# Fitting a minibinder to cilia- and flagella-associated protein 20

Let us begin with the surface the binder covered: a face of β-strands, bordered by loops, on bovine cilia- and flagella-associated protein 20. Charged, polar and hydrophobic side chains lay close together there.

Here is the target: MFKNTFQSGFLSILYSIGSKPLQIWDKKVRNGHIKRITDNDIQSLVLEIEGTNVSTTYITCPADPKKTLGIKLPFLVMIIKNLKKYFTFEVQVLDDKNVRRRFRASNYQSTTRVKPFICTMPMRLDDGWNQIQFNLSDFTRRAYGTNYIETLRVQIHANCRIRRVYFSDRLYSEDELPAEFKLYLPVQNKAKQ

And the starting minibinder, 84 residues long: MAKELTIEELEESSDDIADILMFDEVYESEEKMERILRYLLKNAKKLSPEQREMIREALKGDKEKKVETLEKLKQEAIEEKAKQ

Predicted starting complex, target first:
Amino acid sequence: MFKNTFQSGFLSILYSIGSKPLQIWDKKVRNGHIKRITDNDIQSLVLEIEGTNVSTTYITCPADPKKTLGIKLPFLVMIIKNLKKYFTFEVQVLDDKNVRRRFRASNYQSTTRVKPFICTMPMRLDDGWNQIQFNLSDFTRRAYGTNYIETLRVQIHANCRIRRVYFSDRLYSEDELPAEFKLYLPVQNKAKQ
Amino acid sequence: MAKELTIEELEESSDDIADILMFDEVYESEEKMERILRYLLKNAKKLSPEQREMIREALKGDKEKKVETLEKLKQEAIEEKAKQ
């Protein structure tokens, strides 16, 4: 999808307030739901992915299973809320040995396991909203001794609420983030003194 | 360049039922589902007698029965892993 486009700064693939937040995604739902709702903690619209079986309710990007993202930016950032239920997500990358490597994180696994085609790892979420940051180049090198080339697919399962999913060329501090990328909405102008 | 994992690569990817069953490739065809169900019967060390019977019945059933059984096995494996 993005392979032949210029990529620098930020590349957003999901924004919960957008007009079509799932435009490049496919949805699978079984005994669950994927809905845009208002989250009381941040007082803003979020995408909720909820289901009784983690594996059968999810979103996946790109929508077409025969296509890939082609995103070269090495940092994947997700703004997600812990629902105190099982949660997992997966990112698929291409390395410089031309191998598709899958990184899967879940809150129901206690140890990291590295296999030729998949690395599974625990993910600890704080209560409430979390900013999850992955250095895909670092993970690829640490897990496989190979260099990251690009992201092929992102897949996010039940159970979570999502504010935004984006890629970036480096990690940005809170002060550096554009307002729309922050967890909370911008502060309104204060009353003049 | 091939997008999908082969059945052999799926089998090599993990001996953890939950991990294997999270691969989308398992659900692409009835043939792949049957092969994975048979693989689990032969190689998974932590299947209960009840789970083995579910797999045997699913192998006799249609595609929808196989999907239902795989989803149930995955949910049970996730719940068991979380207890540890």
């Amino acid at each position: 999808m993005f392979k032949n486009t210029f990529q620098s700064g930020f590349l957003s693939i999901l924004y919960s307030i957008g007009s079509k937040p799932l435009q490049i995604w496919d949805k699978k739902v079984r005994n669950g739901h994927i809905k845009r709702i208002t989250d009381n903690d941040i007082q803003s619209l979020v995408l909720e992915i909820e289901g009784t079986n983690v594996s059968t309710t999810y979103i996946t990007c790109p929508a077409d299973p025969k296509k890939t993202l082609g995103i070269k930016l090495p940092f994947l950032v997700m703004i997600i809320k812990n629902l105190k239920k099982y949660f997992t997500f997966e990112v698929q990358v291409l390395d410089d040995k031309n191998v598709r490597r899958r990184f899967r994180a879940s809150n129901y696994q206690s140890t990291t396991r590295v296999k030729p085609f998949i690395c599974t790892m625990p993910m600890r979420l704080d209560d409430g909203w979390n900013q999850i940051q992955f250095n895909l180049s670092d993970f690829t090198r640490r897990a496989y001794g190979t260099n990251y080339i690009e992201t092929l697919r992102v897949q996010i399962h039940a159970n979570c609420r999502i504010r935004r999913v984006y890629f970036s060329d480096r990690l940005y501090s809170e002060d550096e983030l554009p307002a729309e990328f922050k967890l909370y909405l911008p502060v309104q102008n204060k009353a003049k003194q | 360049m091939a997008k999908e994992l082969t059945i052999e690569e799926l089998e090599e990817s993990s001996d953890d039922i939950a991990d294997i069953l999270m691969f989308d490739e398992v659900y692409e065809s009835e043939e792949k589902m049957e092969r994975i169900l048979r693989y689990l019967l032969k190689n998974a060390k932590k299947l209960s007698p009840e789970q083995r019977e579910m797999i045997r019945e699913a192998l006799k059933g249609d595609k929808e029965k196989k999907v239902e059984t795989l989803e149930k096995l995955k949910q049970e494996a996730i719940e068991e892993k979380a207890k540890q």

Nothing here was measured in an experiment; structures and binding effects alike were computed. Each candidate was built on the best design so far, which I will call the baseline.

## 1. M1->Q + K3->E + V67->L

We started with binder residues M1 and K3 in the N-terminal loop and V67 in helix 6. The starting design could not be placed reliably on the target, so their contacts were unknown.

Essentially no effect on affinity was expected, and the baseline stayed. This candidate's placement was also uncertain, leaving no contacts to interpret.

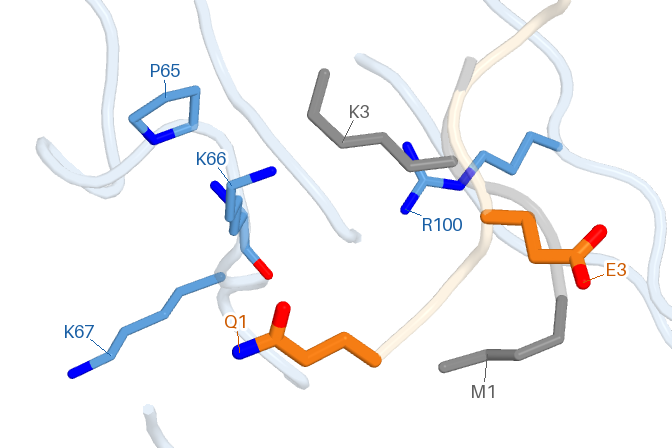
K3->E and M1->Q with target P65, K66, K67 and R100; old side chains are gray, new ones orange and target residues blue. Here and below, any dashes link polar atoms that lie close in one sampled model; the text follows the consensus of the predictions, so the two can differ.

## 2. K3->E + E4->K + E9->Q + K74->N

This candidate swapped two loop charges and neutralized one each in helices 1 and 6. Again, the old residues had no known partners.

It was predicted to outbind the baseline by far, and replaced it. Binder E3 lay against target R100, with a backbone hydrogen bond, and binder N74 hydrogen-bonded to target S55. Binder K4 and Q9 only grazed target P65 and F117, respectively. The new bonds may have helped settle the binder, but no single change could be credited.

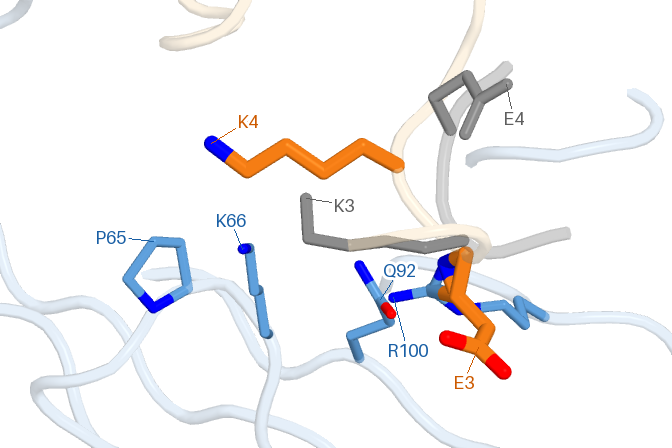
K3->E and E4->K with target P65, K66, Q92 and R100.

## 3. E3->Q + F23->Y + E71->N

In the binder's loops, E3 touched target R100, and F23 rested on target R102 and I118. In helix 6, E71 formed a salt bridge with target R30 and hydrogen bonds with target N53 and T56.

Predicted binding was far lower, so the changes were dropped. The binder shifted: its Q3 hydrogen-bonded to target Q92, its Y23 to target R102 and R104, and its N71 to target N53. Salt bridges to target R30 and R113 disappeared, probably outweighing those bonds.

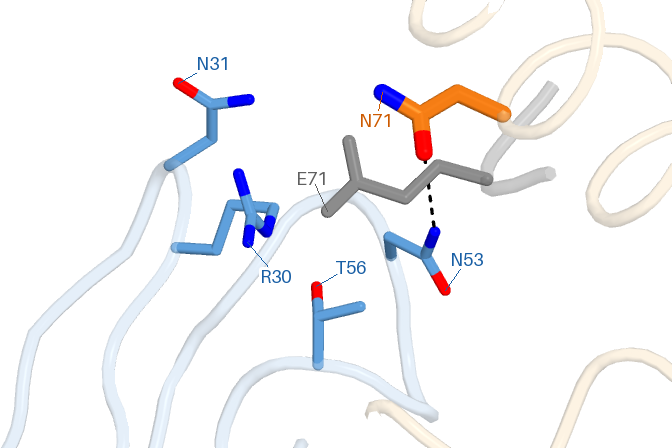
E71->N with target R30, N31, N53 and T56.

## 4. D16->Y

Next came D16, a binder loop residue salt-bridged to target R113.

The computed effect on affinity was detrimental, and aspartate stayed. Tyrosine hardly reached the arginine. A neutral ring apparently could not replace a pairing of opposite charges.

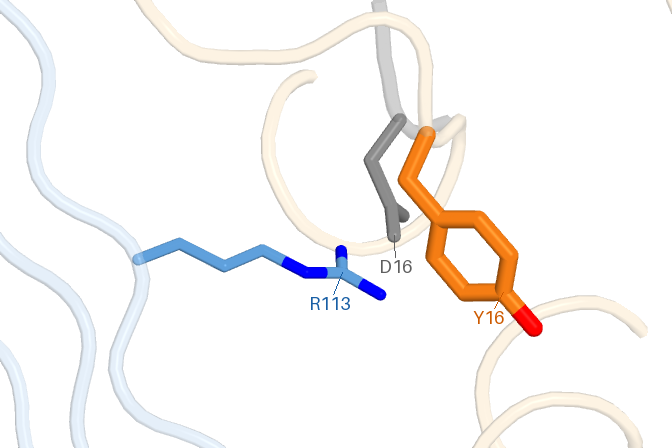
D16->Y with target R113.

## 5. E71->T

Here binder E71, the partner of target R30, N53 and T56, was changed alone.

The binder with threonine underperformed the baseline in the prediction and was set aside. It kept the backbone hydrogen bond to target N53 and still touched target T56, but position 71 lost its salt bridge to target R30 and its hydrogen bond to target T56. Like asparagine earlier, threonine is shorter and uncharged, suggesting that glutamate's reach and charge mattered, though salt bridges elsewhere also vanished.

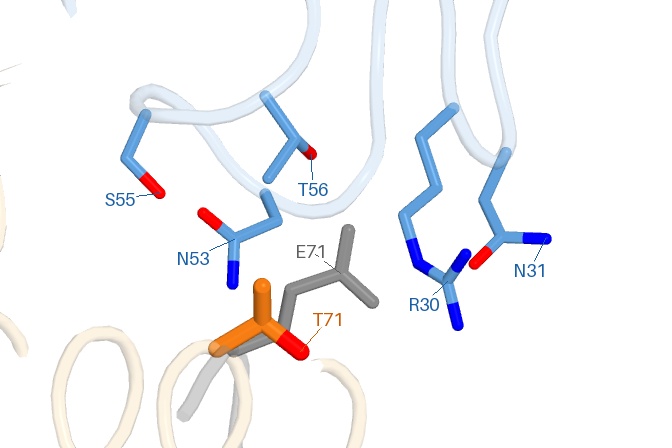
E71->T with target R30, N31, N53, S55 and T56.

## 6. V67->G

One turn earlier in helix 6, binder V67 leaned on target R30.

With glycine, modelled binding was far lower, so valine remained. Glycine made no lasting contact with the target, and binder D16 lost its salt bridge. Removing the side chain probably cost both packing and helix stability, since glycine makes a backbone more flexible.

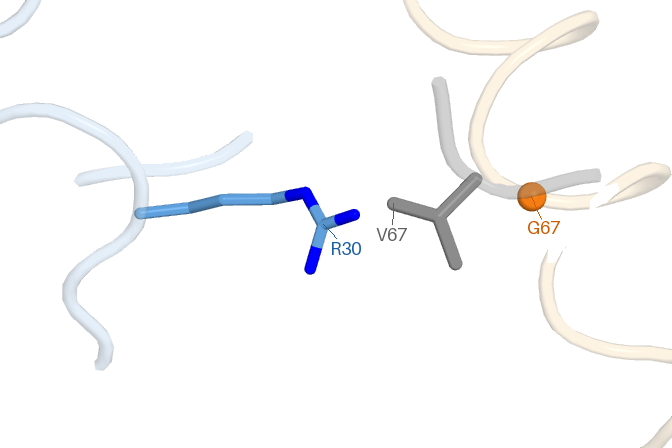
V67->G with target R30.

## 7. K4->E

This change restored the starting residue at binder position 4, where lysine merely brushed target P65.

No appreciable effect on affinity was expected, and K4 stayed. The glutamate gained a salt bridge to target R100, while binder L5 and D24 lost interactions with target R102. Perhaps the gain and losses cancelled.

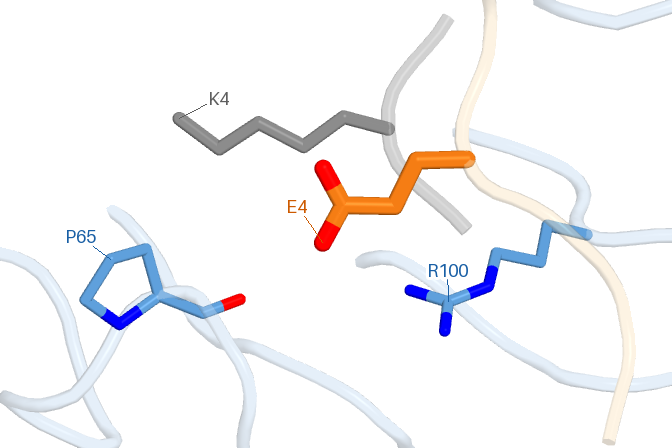
K4->E with target P65 and R100.

## 8. M22->Q + I78->K + K81->D

Binder M22, in helix 2, nestled among target V54, S55, T88, R104 and H157. In helix 6, I78 lay against target Y86 and Y108, while binder K81 touched target Y108 and hydrogen-bonded to target Q109.

This candidate was predicted to underperform the baseline badly and was discarded. Binder Q22 made backbone hydrogen bonds to target S55 and R104 but lost methionine's packing. Binder K78 still met both tyrosines, and D81 gained a salt bridge to target R113. Putting polar groups into hydrophobic contacts was a plausible cause, although the changes were not separated.

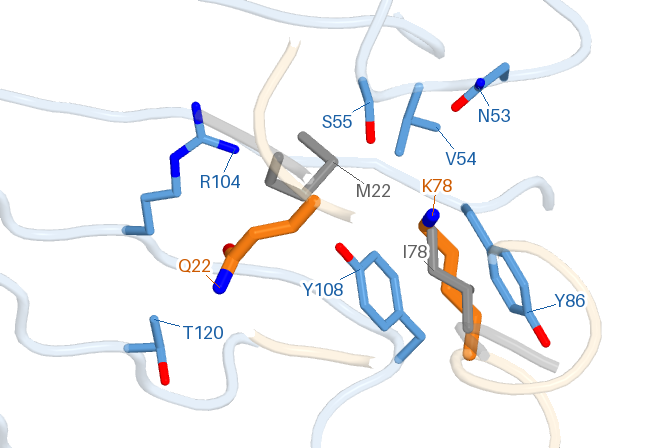
M22->Q and I78->K with target N53, V54, S55, Y86, R104, Y108 and T120.

## 9. K4->E + S13->E + S14->D + A44->F

These binder residues contributed few contacts. K4 skimmed target P65, S13 in helix 1 skimmed target K115 and I118, and loop residue S14 skimmed target K115. A44 had no consistent partner.

Predicted binding held about steady, and so the baseline stood. Binder E4 formed a salt bridge with target R100, and binder D14 paired with target R113 and K115; the other two made no lasting contact. Binder M22 and F23 lost some packing, which may have offset the new charge pairs.

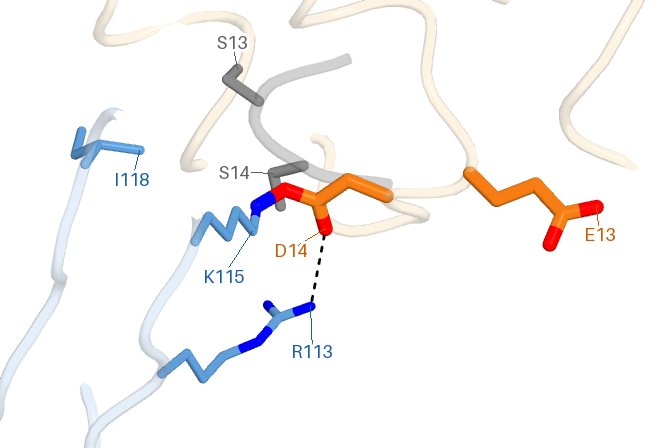
S14->D and S13->E with target R113, K115 and I118.

## 10. D24->R

Now consider a charge reversal in helix 3. Binder D24 touched target Y58 and formed a salt bridge with target R102, while sitting near the target's negative E90.

The predicted effect on affinity was beneficial, and this became the baseline. Arginine kept the contact with target Y58 and reached target Q155, packing against it and forming a hydrogen bond. That reach, with relief from repulsion by target E90, seemingly outweighed the lost salt bridge and the nearby positive charges of target R102 and R153.

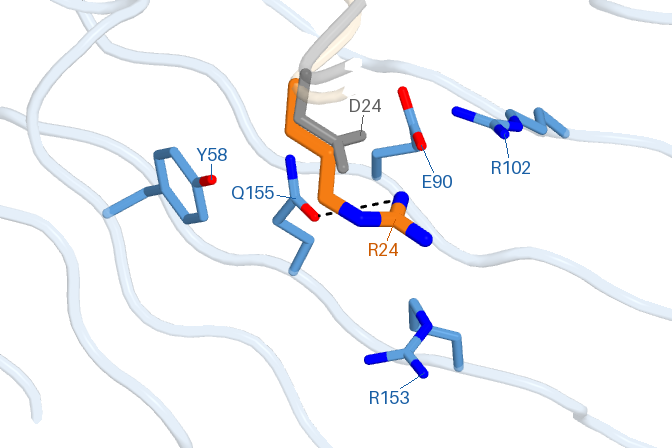
D24->R with target Y58, E90, R102, R153 and Q155.

## 11. E79->L + K81->I + A82->Y

Near the end of helix 6, binder E79 and A82 touched target Y86. Binder K81 rested on target Y108 and hydrogen-bonded to target Q109.

The binder with these changes was expected to underperform the baseline, and was not kept. Its Y82 touched both target tyrosines, but its L79 scarcely met target Y86, and its I81 retained target Y108 without the hydrogen bond. The more hydrophobic set may simply have fitted less well; the contacts did not single out a cause.

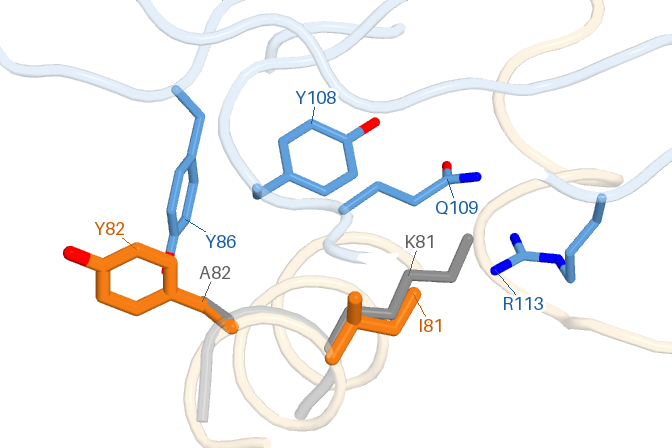
K81->I and A82->Y with target Y86, Y108, Q109 and R113.

## 12. Q9->E + S14->Y + R24->D + A82->R

By now binder Q9 rested on target F117. Binder S14 grazed target K115, R24 engaged target Y58 and Q155, and binder A82 touched target Y86.

Computed binding was far lower, and the baseline stayed. Binder Y14 gained packing against target K115 and I118, and binder R82 hydrogen-bonded to target Y86. However, binder E9 left target F117, and D24 traded arginine's contacts for the old salt bridge. Given candidate 10, that reversal probably contributed.

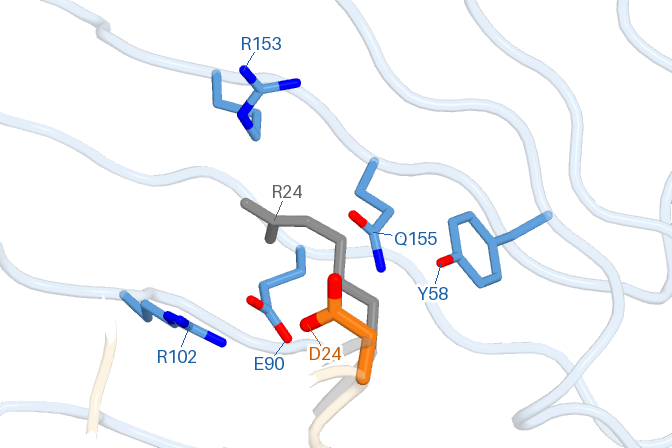
R24->D with target Y58, E90, R102, R153 and Q155.

## 13. Q9->E + S13->E + R24->D + Y27->F

Binder Q9 and R24 had the partners just described, and S13 lightly touched target K115 and I118. Binder Y27, in helix 3, lay on target S55 and T56, hydrogen-bonding to the serine.

The modelled effect on affinity was strongly detrimental, so nothing carried forward. Binder E9 kept target F117 this time, and E13 gained hydrogen bonds to target K115 and F117. But binder D24 again lacked the bond to target Q155, and F27, without a hydroxyl, lost target S55. Either loss could have contributed, as could the added negative charge.

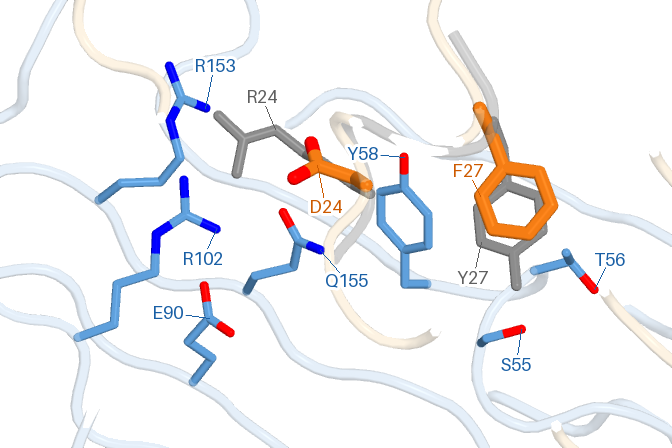
R24->D and Y27->F with target S55, T56, Y58, E90, R102, R153 and Q155.

## 14. T6->W + F23->W + N74->L

Binder T6, in helix 1, had no regular partner. F23 lay against target R102, R104 and I118, while binder N74 now only brushed target N53 and S55.

This candidate was predicted to outbind the baseline slightly, and took its place. Binder W23 rested on target R102 and I118, binder L74 settled against target S55, and binder W6 made no lasting contact. Closer packing at position 74 or the broader ring at 23 might explain the small gain, but neither was tested alone.

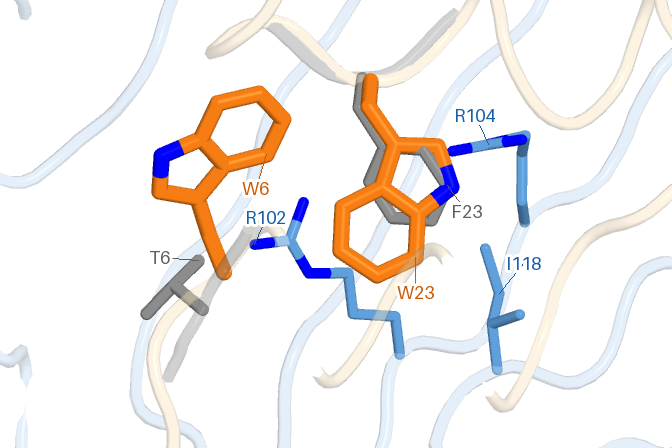
F23->W and T6->W with target R102, R104 and I118.

## What this target wants from a binder

Candidate 14 was the best overall, with a confidently modelled interface and far better predicted binding than the start. It carried K3->E + E4->K + T6->W + E9->Q + F23->W + D24->R + K74->L.

Its sequence was: MAEKLWIEQLEESSDDIADILMWREVYESEEKMERILRYLLKNAKKLSPEQREMIREALKGDKEKKVETLEKLLQEAIEEKAKQ

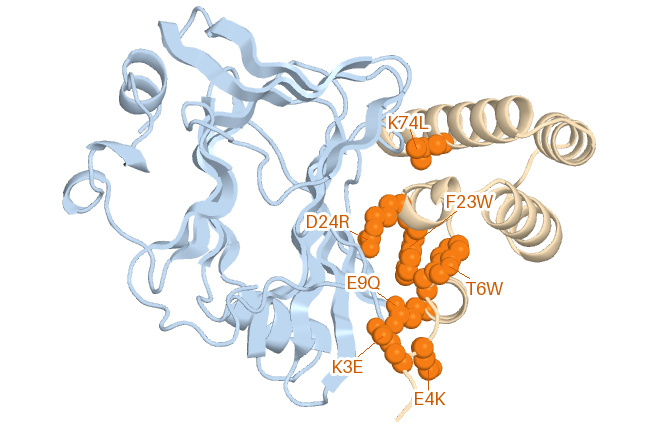
The whole final complex, with the target pale blue, the binder pale orange and side chains that differ from the start as orange spheres.

So what should you take away? The predictions favored acidic side chains at binder positions 16 and 71, facing target R113 and R30, with valine at 67 also against target R30. At position 24 they preferred arginine, reaching target Q155, over aspartate.

Less directly, grouped changes pointed to hydrophobic binder residues at 22 and 78, an aromatic ring at 23 against target R102 and I118, and tyrosine at 27 bonding to target S55.

The predictions argued against glycine at 67, against the neutral replacements tried at 16 and 71, and against trading hydrophobic packing for polar contacts. Extra salt bridges from positions 4 and 14 brought no predicted gain, so weigh each new contact against what the rest of the interface gives up.